# Mutating a nanobody against a bacterial PH domain-containing protein

The target, a PH domain-containing protein from Clostridiales Family XVII. Incertae Sedis (possibly one domain of it): MADAPTPIMFAIVTTDKDAVHGGMAPVFVAPNEIERDRVAMWLSRITNAIVHDLHNGTVILTVNQSEPG

The starting nanobody: EVQLVESGGGLVQPGGSLRLSCAASGRTSSIGSMAWFRQAPGQEREFVAGIRLYDGETLYADSVRGRFTNSRDNSKNTLYLQMNSLRAEDTAVYYCAATNLSSPHAYTDPDFADYWGQGTLVTVSS

The target site combines a helical face (E33 to R45), a strand (I50 to D53) and loop residues N48, A49 and H55. The nanobody initially engages it through CDR3, with CDR2 residue Y54 alongside. Numbering is sequential along each chain, not by an antibody scheme.

All structures and binding effects here are computed estimates, presumably reasonable but not measured. Each mutant is made from, and compared with, the best design so far: the template.

## S102N, D111G, F112L, D114Y

Problem: What's the likely effect of these CDR3 mutations?

Solution: A predicted loss in binding. No reliable pose emerges. Binder F112 lies against target D37, R38 and M41, and leucine may cover them less well, but no single mutation can be blamed.

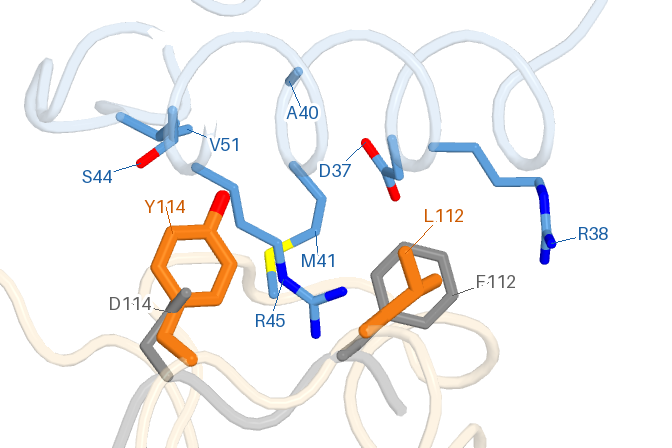
F112L and D114Y near target D37, R38, M41 and R45, with old side chains gray, new ones orange and target residues blue. Here and below, any dashes link polar atoms that lie close in one sampled model; the text follows the consensus of the predictions, so the two can differ.

## N100S, H105F, F112W, D114L

Problem: Does this CDR3 combination improve, impair or maintain binding?

Solution: It is expected to impair binding severely. The mutant cannot be placed with confidence. Phenylalanine cannot reproduce binder H105's hydrogen bond to target D37, one possible cause among several.

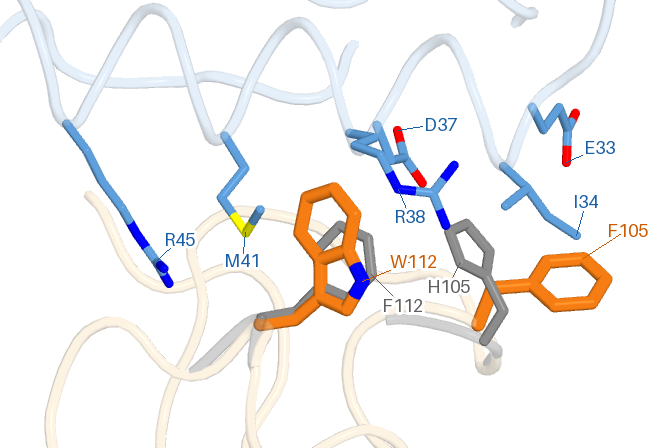
F112W and H105F, laid onto the template's pose, near target I34, D37, R38 and M41.

## L101N

Problem: Would L101N help or hurt the interaction?

Solution: Hurt, and badly, the prediction says. This CDR3 leucine rests against target D37 and V51, and without it no dependable pose appears. Asparagine is similar in size but polar, suggesting that nonpolar packing matters here.

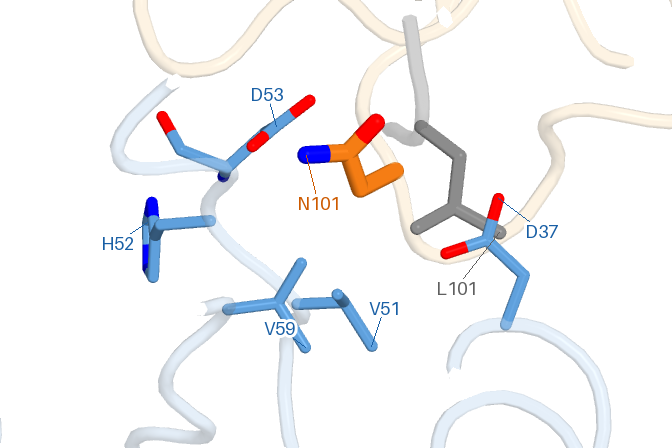
L101N near target D37, V51, H52, D53 and V59.

## D114F

Problem: Is D114F positive, negative or null for affinity?

Solution: Positive, as modelled. The CDR3 aspartate only grazes target R45, whereas phenylalanine packs against target M41 and V51. Covering these hydrophobic side chains apparently outweighs losing binder L101's contact with V51 and binder D111's backbone hydrogen bond to R45. D114F enters the template.

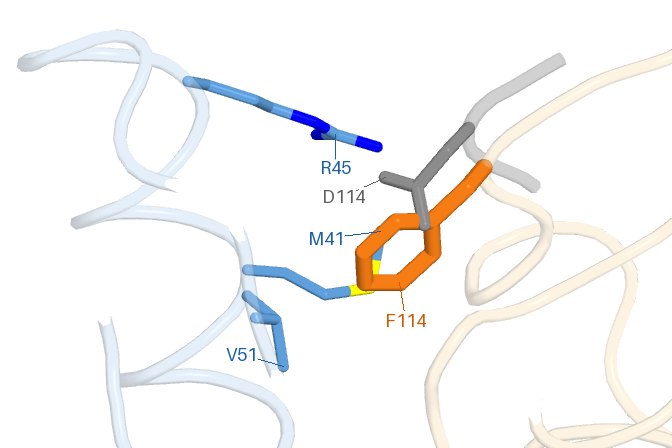
D114F near target M41, R45 and V51.

## Y54E

Problem: Could you say whether Y54E is favourable for binding?

Solution: It is predicted to be unfavourable. The CDR2 tyrosine leans on target H55, while glutamate finds no lasting partner and the pose shifts. Binder N100 trades target V51 for S44, and binder S102 loses its backbone hydrogen bond to target D53. New contacts from binder L101 and S103 seemingly fail to compensate.

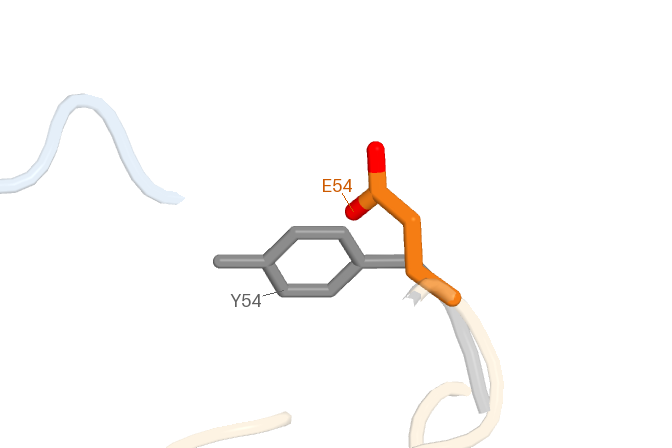
Y54E, with the old binder laid onto the new pose and no target residue near enough to draw.

## S102H

Problem: Does the S102H mutant outperform the template?

Solution: No, it is computed to underperform. Histidine keeps this CDR3 serine's hydrogen bonds to target D53 and H55 and adds packing against H55, so the contacts do not explain the loss.

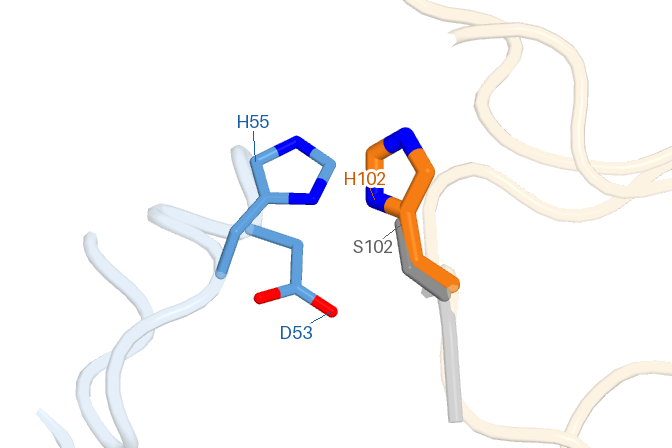
S102H beside target D53 and H55.

## F112Y

Problem: What is F112Y likely to do?

Solution: Weaken predicted binding. Both CDR3 rings cover target D37, R38 and M41, and binder D111 even regains its backbone bond to target R45. The added hydroxyl may be costly to bury, but the contacts show no clear cause.

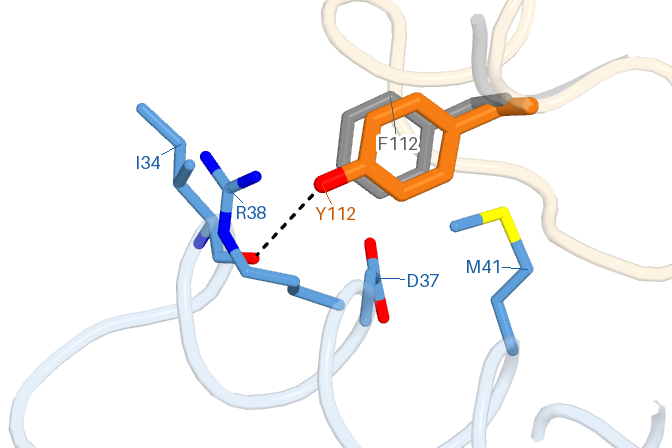
F112Y near target I34, D37, R38 and M41.

## N100R, L101P, S103V, F112H

Problem: Do you estimate that these mutations improve, impair or maintain binding?

Solution: They sharply impair modelled binding, leaving no trustworthy pose. Proline constrains the CDR3 backbone, and valine lacks the hydroxyl with which binder S103 bonds to target E33 and R36. The individual effects cannot be separated.

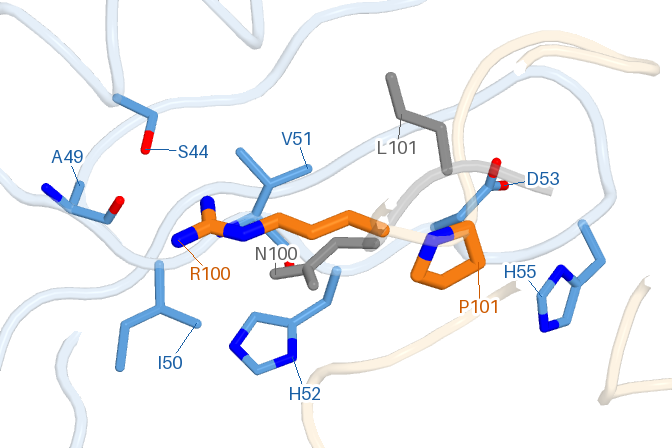
N100R and L101P, laid onto the template's pose, near target S44, V51 and D53.

## Y54N, A106F, F112Q, F114L

Problem: Would this set help or hurt?

Solution: It is expected to hurt greatly. The pose becomes uncertain. The binder loses rings that cover target H55, M41 and their neighbours, while A106, which only brushes target D37, gains bulk. Either change could contribute.

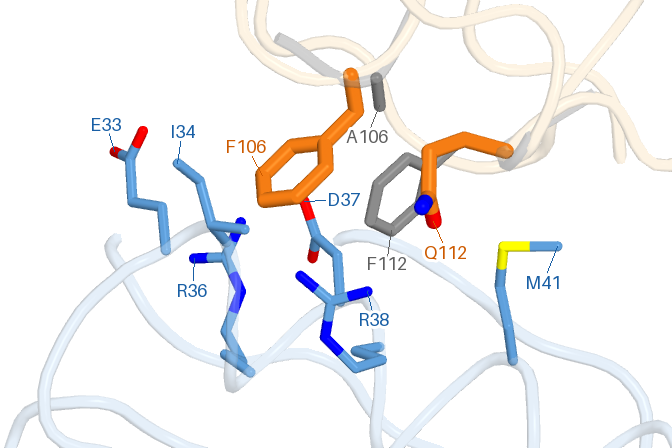
F112Q and A106F, laid onto the template's pose, near target I34, D37, R38 and M41.

## S30L

Problem: How would you rate S30L for affinity?

Solution: Negative, by prediction. This CDR1 serine skims target I50, V51 and H52, and leucine settles against I50. That looks like a reasonable hydrophobic match, so the loss remains unexplained.

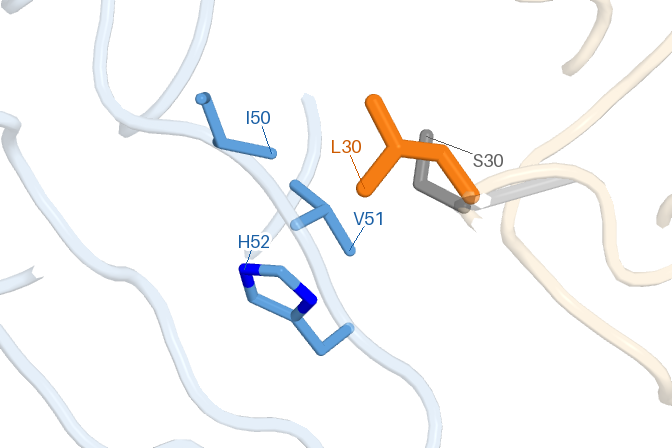
S30L near target I50, V51 and H52.

## S103K

Problem: May I ask whether S103K is a favourable change?

Solution: It is strongly unfavourable for computed binding. The CDR3 serine hydrogen-bonds to target E33 and R36. Lysine forms a salt bridge with E33 but gives up R36, and binder S102 loses its bond to target H55. A long, positive side chain may sit poorly so near an arginine.

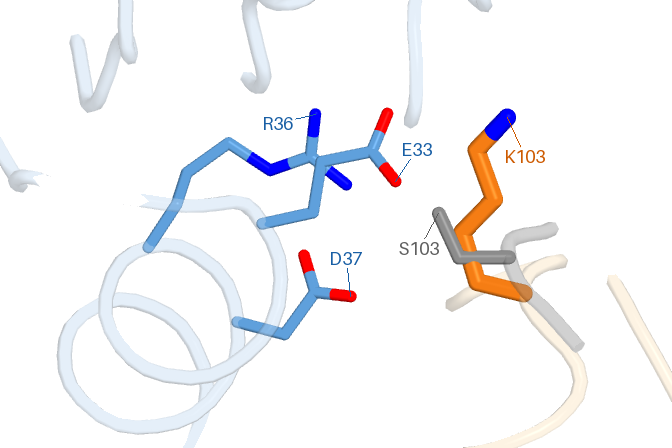
S103K near target E33, R36 and D37.

## Y54H, S103T, F112W, F114Y

Problem: Is it fair to say this mutant outperforms the template?

Solution: No, its predicted binding is weaker. Binder H54 and W112 keep their predecessors' partners, while T103 hydrogen-bonds to target D37 instead of E33 and R36. Binder Y114 scarcely reaches target M41 and V51. That lost packing is a plausible cause, though it is not isolated.

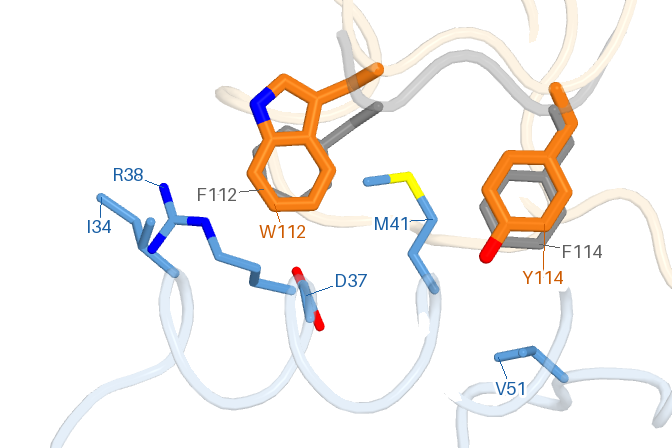
F112W and F114Y near target D37, R38, M41 and V51.

## N100R

Problem: What's the likely effect of N100R alone?

Solution: A predicted gain in binding. The CDR3 asparagine hydrogen-bonds to target V51's backbone. The longer arginine instead bonds to target S44 and N48 and the backbones of S44 and A49. Binder R27, in CDR1, also engages N48, and binder L101 returns to V51. This network apparently outweighs the hydrogen bonds lost by binder S102 and S103.

N100R joins the template, although it also appears in an earlier losing combination.

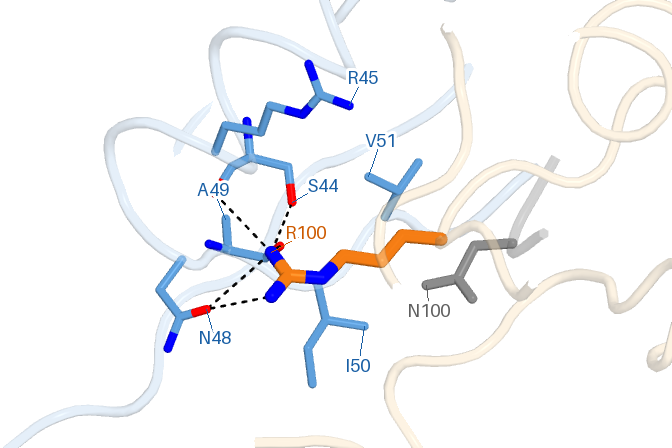
N100R near target S44, N48, A49 and V51.

## P104W

Problem: Does P104W improve, impair or maintain binding?

Solution: It impairs modelled binding. Neither residue holds a stable target contact, but binder S103 loses its hydrogen bond to target R36. Proline may shape CDR3 so that its neighbour can reach.

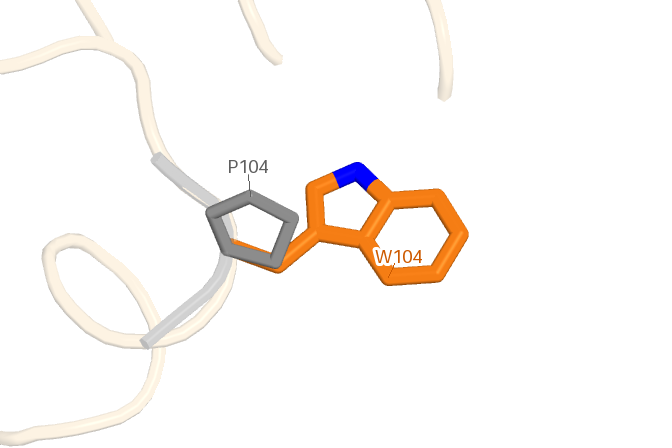
P104W, with no target residue near enough to draw.

## S29K, Y54E, S102H, D111E

Problem: Would these mutations together help or hurt?

Solution: Help, according to the prediction, and all are carried forward. Binder E111 keeps its backbone bond to target R45 and adds a salt bridge to target R38, plausibly through glutamate's longer reach. Binder H102 packs against target V51 and D53 and bonds to V51's backbone, where serine hardly meets D53. Binder E54 replaces packing against target H55 with a hydrogen bond. Binder K29, like serine, merely grazes target I50.

No mutation earns sole credit. Y54E and S102H each lose alone on an earlier template, so either their context now suits them or their companions offset their cost.

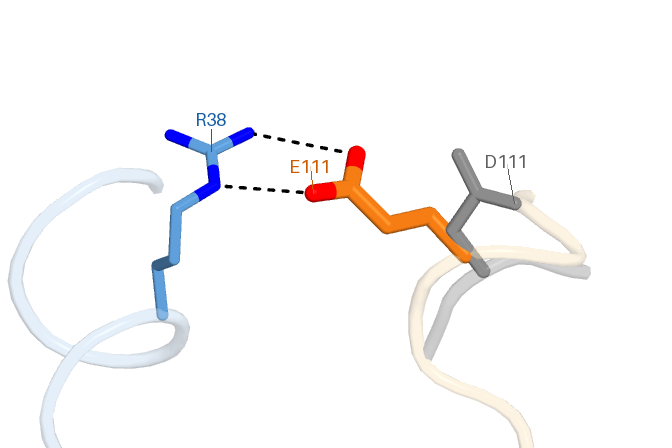
D111E beside target R38.

## F114V

Problem: Is F114V positive, negative or null for affinity?

Solution: Strongly negative, as computed. In this template the CDR3 phenylalanine lies across target M41, S44 and R45, while valine makes no lasting contact. Hydrophobicity without reach seems insufficient.

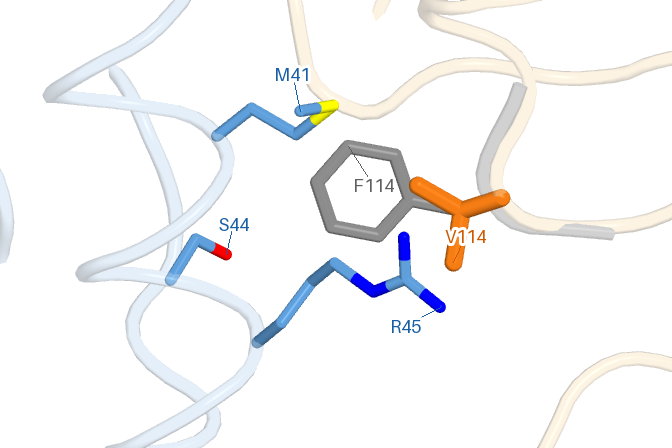
F114V near target M41, S44 and R45.

## What this target wants from a binder

The best design carries S29K, Y54E, N100R, S102H, D111E and D114F: EVQLVESGGGLVQPGGSLRLSCAASGRTKSIGSMAWFRQAPGQEREFVAGIRLEDGETLYADSVRGRFTNSRDNSKNTLYLQMNSLRAEDTAVYYCAATRLHSPHAYTDPEFAFYWGQGTLVTVSS

It is predicted to bind far better than the starting nanobody, with moderate confidence in the interface.

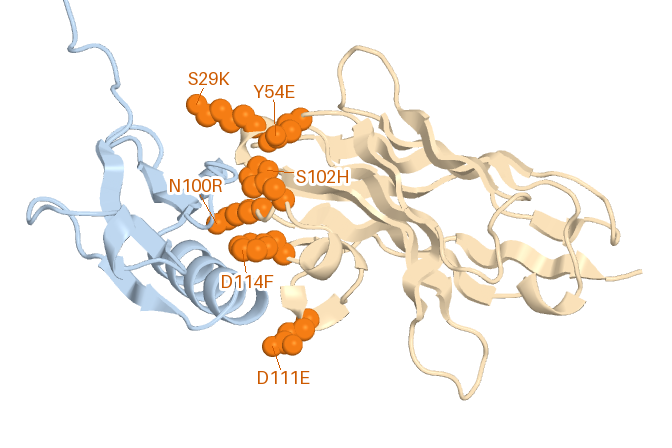
The final complex, with the target pale blue, the binder pale orange and mutated side chains as orange spheres.

The predictions favor a CDR3 with a nonpolar core: leucine at 101 against target D37 and V51, and phenylalanines at 112 and 114 around target M41. Around that core they favor polar partners: arginine at 100 for target S44 and N48, supported by binder R27, and a small serine at 103 for target R36 and D37. Binder H105 also bonds to D37, though it is never mutated alone. Binder E54, H102 and E111 add polar contacts, but are supported only as a group with K29.

In the binder, the predictions argue against asparagine at 101, lysine at 103, tryptophan at 104, tyrosine at 112, leucine at 30 and a short side chain at 114. An added contact does not by itself mean better predicted binding, so each mutation needs judging in its own template.